One substitution at a time: a minibinder for a zinc finger CGNR domain-containing protein

The target is a zinc finger CGNR domain-containing protein from an unclassified member of the Actinomycetota, and the sequence shown may be only one domain of it: MFQKDDDPVRLAVDLVNTWDLLEDDPELLRDAASLRRFLARRGYGEALRTSSRDVAEVRALRDSLRVAFTARAEEAAVRELNGVLRRSAARPQFERAGKQWRVEWVGGLADRIGSVTAMSLLEAIRDDGWERFGICAGAPCCCVFVDRSRNRSRRFCSQLCADRVAQALHRERRRANR
The binder is a minibinder of 68 residues, and its starting sequence was: MLKIEVKASIEPLEDDKIRVTLILVVDGEIKAKAIIEIPAKDFTKIPKNEKYKKFRKAVREYKRRAKQ

The predicted pose of the binder on its target:
């Protein structure tokens, strides 16, 4: 579920990085189960159904989000993200969850992810600045990042490296945790 | 020891295109290089590109040599 404890900027970055050109098998979102696990590990797994059509649509969304990170300028990145918003027609509504009201995004899975991730990236451009968006330079570098720390890019590089190693171990399937 | 490094860089170009440069460095020497210019939206199609396939083949060959 896409709720207030979610980190949709992190979701967007992690989603883009599920495809890494430098890996022998670049595609980490291989099937519906992989997509469900990806979302569940980031707190978005409750009550989600996933299909092979959802996988195809989320992969297309991922590719559109990546285009924003490879833009020459802020205006081009905003244009791409606004395009994602226009194509992602999910609508927020209040729904009852037990005794509490919660915001629930209504729409197809990719539309919900697209609306939340594109909006959060646009807000990050507005609030934190385009200069915090980057693509890692050097080896193992096709990963994108948004530097949200006070310590600038050094800490994000460590987190991106850690996430990439964790994703590689997950791809192998035979290696349990650590 | 055989030190193998794969380096990549992505440079935005005009008309929403990108230039992806791939360099294979072995023991400090460049052994393979690929330059691929494509629309940014086609980034995930790079594995089908013939220049990329040739570059990847070279990487696998040197990694195999490094393993014995």
């Amino acid at each position: 579920m896409f709720q207030k404890d979610d980190d949709p900027v992190r979701l967007a970055v992690d989603l883009v990085n599920t495809w890494d050109l430098l890996e022998d098998d670049p595609e980490l979102l291989r099937d519906a189960a992989s997509l469900r696990r990806f979302l569940a590990r980031r707190g978005y797994g409750e009550a989600l159904r996933t299909s092979s059509r959802d996988v195809a649509e989320v992969r297309a969304l991922r590719d559109s989000l990546r285009v924003a990170f490879t833009a020459r300028a802020e205006e081009a990145a905003v244009r791409e993200l606004n395009g994602v918003l226009r194509r992602s027609a999910a609508r927020p509504q209040f729904e009852r969850a037990g005794k509490q009201w919660r915001v629930e995004w209504v729409g197809g899975l990719a539309d919900r992810i697209g609306s939340v991730t594109a909006m959060s990236l646009l807000e990050a451009i507005r609030d934190d600045g385009w200069e915090r968006f980057g693509i890692c330079a050097g080896a193992p570098c096709c990963c994108v990042f948004v530097d949200r720390s006070r310590n600038r890019s050094r800490r994000f590089c460590s987190q991106l490296c850690a996430d990439r190693v964790a994703q590689a171990l997950h791809r192998e399937r035979r290696r349990a945790n650590r | 020891m055989l030190k193998i490094e794969v380096k990549a860089s992505i440079e935005p170009l005009e008309d929403d295109k990108i230039r992806v440069t791939l360099i294979l460095v072995v023991d400090g020497e460049i052994k393979a290089k690929a330059i691929i210019e494509i629309p940014a939206k086609d980034f995930t199609k790079i594995p089908k590109n013939e220049k990329y396939k040739k570059f990847r083949k070279a990487v696998r060959e040197y990694k195999r040599r490094a393993k014995q």

The structures and binding effects described here were all computed, not measured, and they may be wrong.

The site on the target has three parts. A loop running from W19 to P26 offers greasy side chains (W19, L21, L22) beside acidic ones (E23, D24). A helix presents D63, R66, V67 and T70, and leads into a loop with A71 and R72. Finally, I135 and the stretch from A139 to C142 form a mostly uncharged patch.

In the starting model, the binder met this site with a strand, a loop and two helices. On its first strand, A8 touched the target's L22, I10 rested on I135, P12 lay against A71 and R72, and E14 paired its negative charge with R72. In the loop before the first helix, A40 touched V67. On that helix, F43 sat among W19, L21 and R66, T44 touched W19, I46 touched L21, and P47 touched both W19 and L21. On the second helix, the side chain of Y52 hydrogen-bonded to the backbone of L21.

The first round tested L22->F on the binder's second strand, and predicted binding became weaker, so the starting design remained the template. The binder's own L22 had made only slight contact with the target's L21 and L22. The phenylalanine packed against L21, but A8 lost its contact with the target's L22. Perhaps the larger ring gained one contact at the expense of its neighbor's.

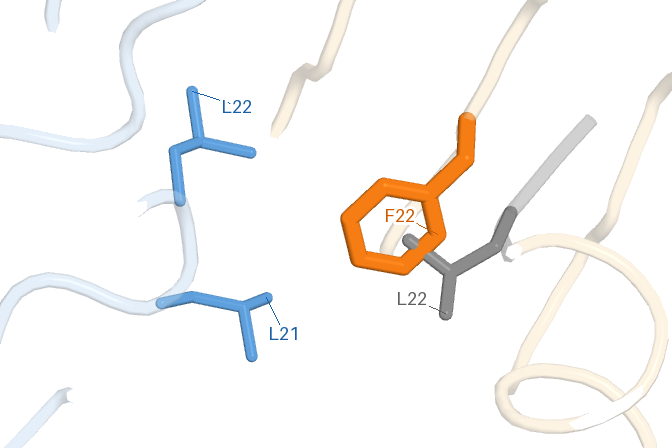
Binder substitution L22->F with target residues L21 and L22; the old side chain is gray, the new one orange and the target's residues blue. Dashes in these pictures mark polar contacts in a single prediction; the description keeps to bonds found in a majority of the models.

The next round made the substitution A40->N in the loop before the first helix. The modelled interaction got stronger, and N40 was carried forward into the template. Alanine had only touched V67. Asparagine packed against both V67 and T70, and its side chain hydrogen-bonded to the backbone of those two residues and to the side chain of T70. A likely reason is that its polar amide can satisfy hydrogen-bonding groups that alanine's methyl cannot. Elsewhere, K7 gained a contact with A139, while P47 lost L21.

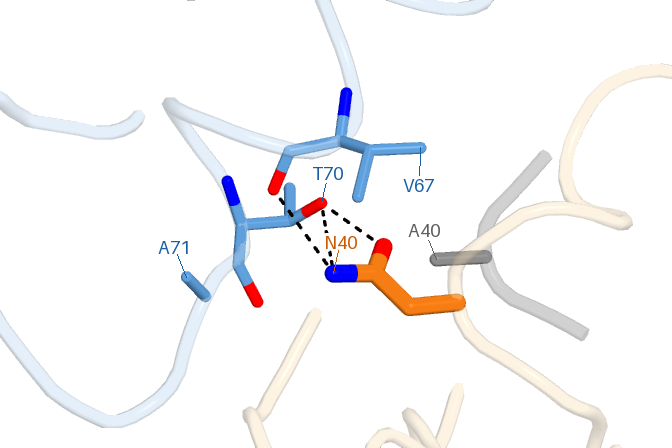
Binder substitution A40->N with target residues V67, T70 and A71.

K7->F followed, on the first strand, and predicted binding was essentially unchanged; the template kept its lysine. K7 had rested against A139, and F7 covered A139 and P140. The ring seems to have found a little more uncharged surface, but the extra contact brought no predicted benefit.

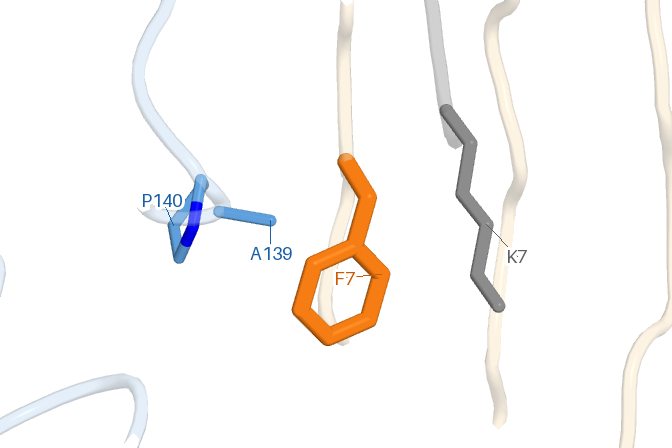
Binder substitution K7->F with target residues A139 and P140.

In the round after that, P12->L was tried on the same strand. It is expected to reduce affinity, so P12 stayed. The proline had packed on A71 and R72, with its backbone hydrogen-bonded to R72. Leucine kept the backbone bond and the contact with R72, but exchanged A71 for T70. Nearby, E14 no longer packed on R72, and farther off Y52 lost its hydrogen bond to the backbone of L21. Leucine is more flexible than proline, which may have loosened the fit here, though the contacts cannot prove it.

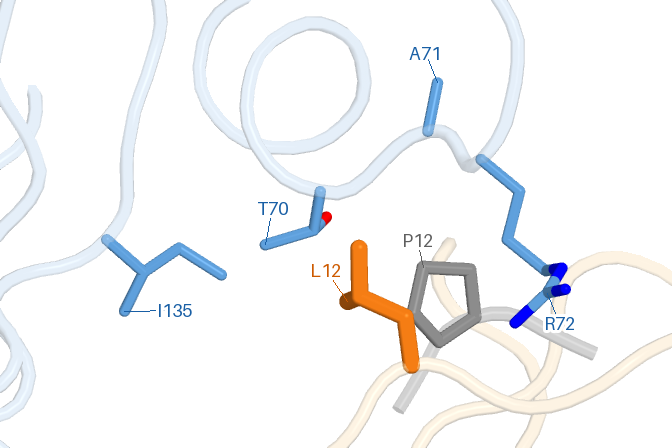
Binder substitution P12->L with target residues T70, A71, R72 and I135.

Position 7 came up again with K7->M, and again the predicted binding hardly moved, leaving the template as it was. Methionine packed on A139 just as lysine had. Lysine's long chain is itself partly greasy, which may be why a fully uncharged side chain offered nothing new.

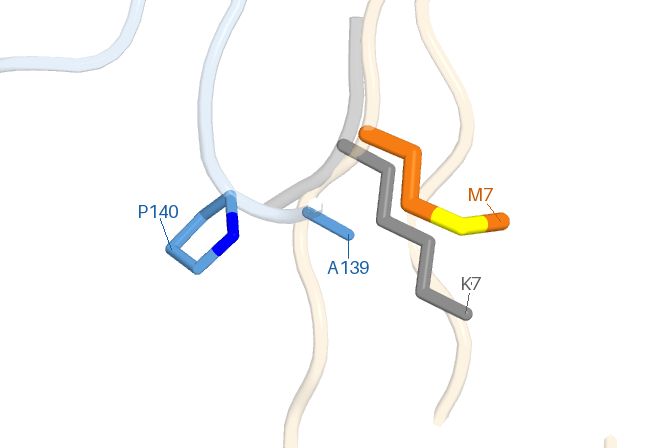
Binder substitution K7->M with target residues A139 and P140.

On the second helix, R56->K also left the modelled interaction about level, and arginine was retained. R56 had formed a salt bridge with D24. K56 kept that salt bridge and added a side-chain hydrogen bond to the backbone of E23. Both residues carry a positive charge, which is probably what matters most beside this acidic stretch of the target.

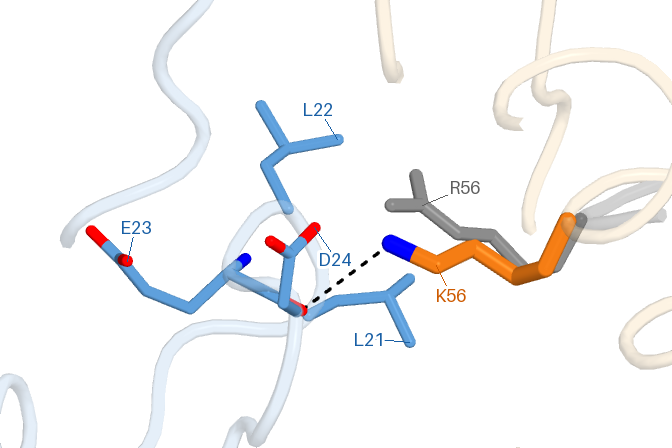
Binder substitution R56->K with target residues L21, L22, E23 and D24.

The substitution F43->H, on the first helix, gave stronger predicted binding, and H43 joined N40 in the template. Phenylalanine had packed on W19, L21 and R66. Histidine gave up W19 and L21, kept R66 and reached D63. A ring that is both aromatic and polar may simply be better suited than a greasy one to a spot beside charged residues. There were changes at a distance too: P12 gained I135, while Y52 lost its hydrogen bond to the backbone of L21, so the total number of contacts does not explain the gain.

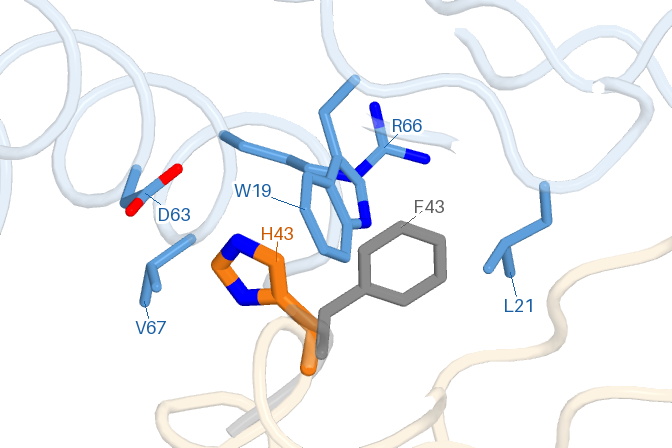
Binder substitution F43->H with target residues W19, L21, D63, R66 and V67.

The neighboring residue was next, with T44->P. This is expected to reduce affinity severely, and the threonine stayed. T44 had packed on W19 and D63. With P44 the model did not settle on a reliable bound arrangement, so there are no new contacts to compare. Proline lacks threonine's hydroxyl and restricts the backbone, and either could be to blame.

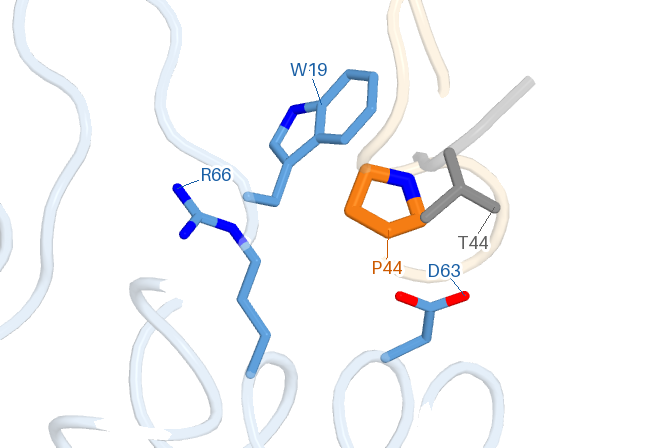
Binder substitution T44->P with target residues W19, D63 and R66.

K67->R, near the end of the second helix, made no real difference to predicted binding, so the template did not change. Neither lysine nor arginine held a lasting contact with the target. I46 picked up a contact with W19, but without a predicted benefit. Since the substitution keeps the positive charge and the residue stays largely free, a flat result is unsurprising.

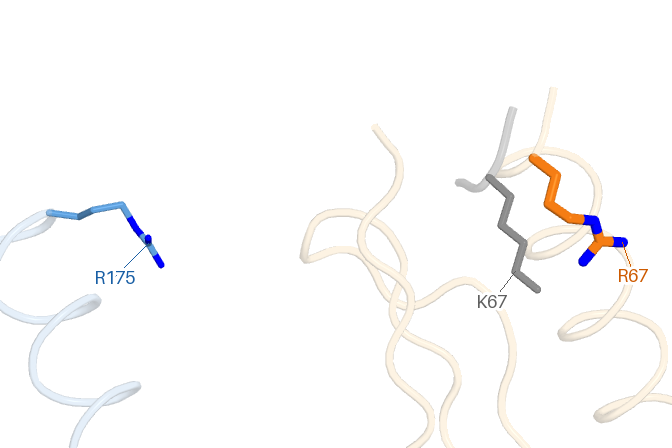
Binder substitution K67->R with target residue R175.

A similar exchange, K63->R, was made one helical turn earlier, and the modelled interaction held steady; lysine was kept. Unlike K67, K63 had a partner, a salt bridge with D24, and R63 formed the same one. Either positive side chain appears able to answer that acidic residue.

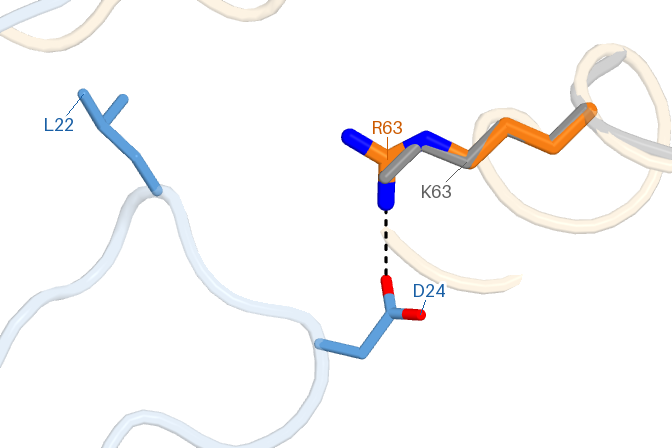
Binder substitution K63->R with target residues L22 and D24, the old binder laid onto the new pose.

Back on the first strand, E14->L was also predicted to bind about as well as the template, which kept its glutamate. E14 had both packed on R72 and formed a salt bridge with it. L14 could only pack. The loss of a charge pair without a visible penalty suggests that greasy contact with the long arginine side chain roughly made up for it.

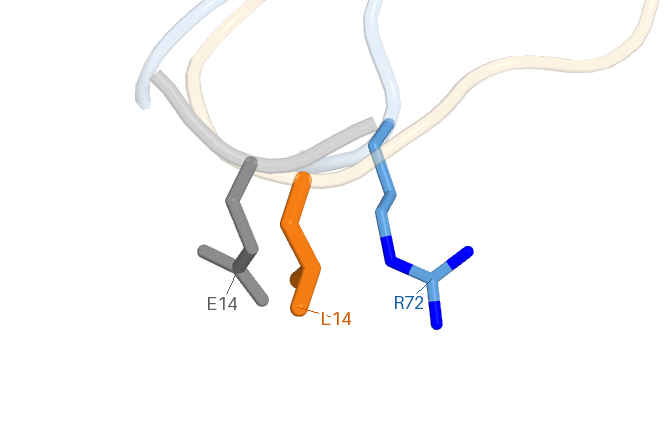
Binder substitution E14->L with target residue R72.

Another round at position 67, K67->M, had a neutral outcome, and the lysine remained. M67, like K67, made no steady contact with the target. Removing the positive charge therefore seems to matter little at this position.

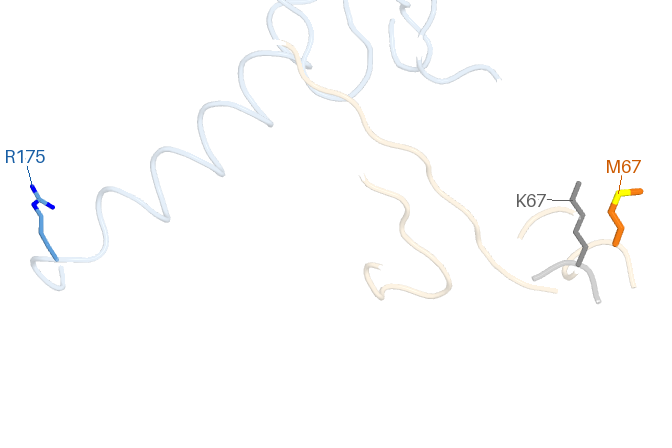
Binder substitution K67->M with target residue R175.

K67->N then put a shorter, polar side chain in the same place. Predicted binding was once more about the same, and the template was untouched. N67 had no lasting target contact either, which fits a position at the margin of the interface.

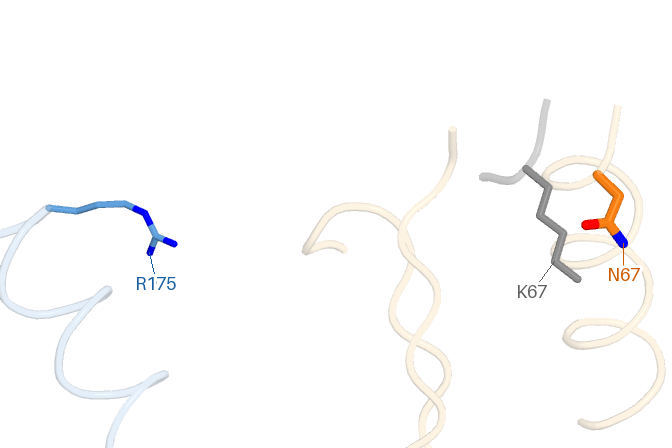
Binder substitution K67->N with target residue R175.

The loop residue N40 was revisited with N40->L, and the modelled interaction became far weaker, so asparagine stayed. N40 had been packing on V67 and T70 while hydrogen-bonding to the backbone of both and to the side chain of T70. With L40, no dependable bound arrangement emerged. Leucine is of similar size but cannot form side-chain hydrogen bonds, so their loss is a plausible cause.

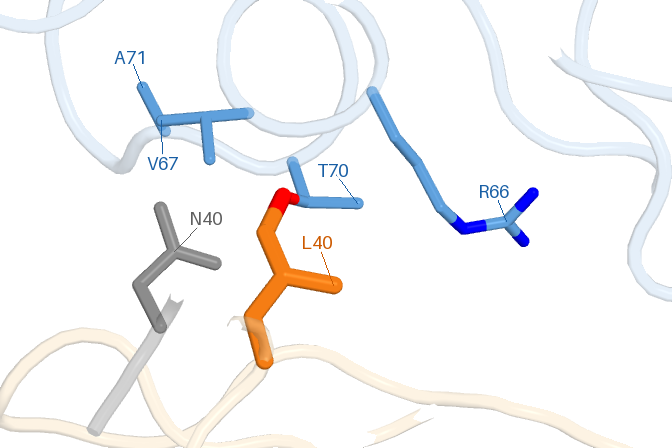
Binder substitution N40->L with target residues R66, V67, T70 and A71.

On the first helix, P47->V is expected to enhance affinity, and V47 entered the template alongside N40 and H43. The proline had packed on W19; the valine packed on P26 instead, one small greasy side chain against another. Other contacts shifted as well. I10 gained L21, and H43 gained hydrogen bonds to R66 and T70 while losing its packing on D63. A8 lost the target's L22, and P12 lost A71. The new bonds at H43 may account for part of the gain, but the contacts do not show how much.

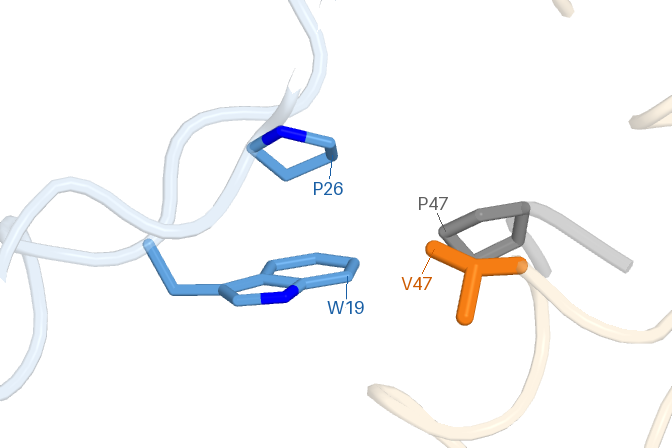
Binder substitution P47->V with target residues W19 and P26.

The following round placed a large ring in the loop with K41->F. Predicted binding was much weaker, and K41 was retained. The lysine had only grazed V67, whereas F41 packed on W19, D63 and R66. A8 also gained contacts, with L21 and P140, and I18 gained T70. Against that, I10 lost I135, and P12 lost both T70 and I135. The bulky ring may have shifted the binder away from a better fit on the first strand.

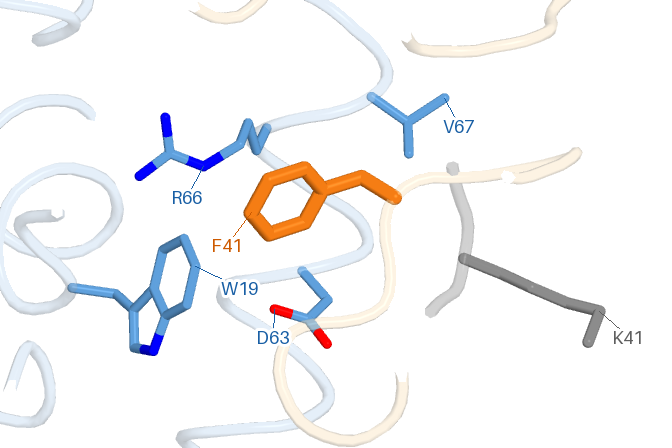
Binder substitution K41->F with target residues W19, D63, R66 and V67, the old binder laid onto the new pose.

That was the last round, and the overall best design is the template carrying A40->N, F43->H and P47->V, predicted to bind far more strongly than the starting design: MLKIEVKASIEPLEDDKIRVTLILVVDGEIKAKAIIEIPNKDHTKIVKNEKYKKFRKAVREYKRRAKQ

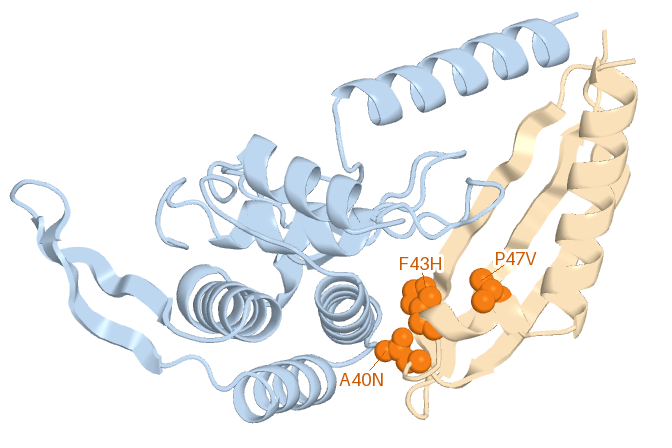
The whole final complex, with the target in pale blue, the binder in pale orange and the side chains that differ from the start as orange spheres.

What does this target want from a binder? The predictions favor a polar side chain facing V67 and T70. At position 40, asparagine was better than alanine and far better than leucine, and in the final model it still hydrogen-bonds to both residues. Beside it, position 43 favors histidine over phenylalanine; H43 now packs on W19, R66 and T70 and hydrogen-bonds to the last two. T44 packs on W19 and D63 and hydrogen-bonds to D63. Proline did badly there, though no other replacement was tried. At position 47, valine against P26 is preferred to proline.

The acidic end of the loop, at E23 and D24, calls for positive charge. Lysine and arginine served about equally well at positions 56 and 63, so the charge appears to matter more than the choice between them.

On the first strand, P12 is worth keeping, since leucine was predicted to be weaker, and I10 rests on L21, I135 and C142. The strand is more forgiving elsewhere: position 7 accepted lysine, phenylalanine or methionine, and position 14 accepted glutamate or leucine against R72. Position 67 has no steady contact and tolerated every residue tried, so it is a poor place to look for affinity.

The predictions advise against a greasy side chain at position 40, proline at 44, and phenylalanine at 41 or 22. The two phenylalanine results carry a broader lesson: a new contact is no guarantee of stronger predicted binding if it costs the contacts around it.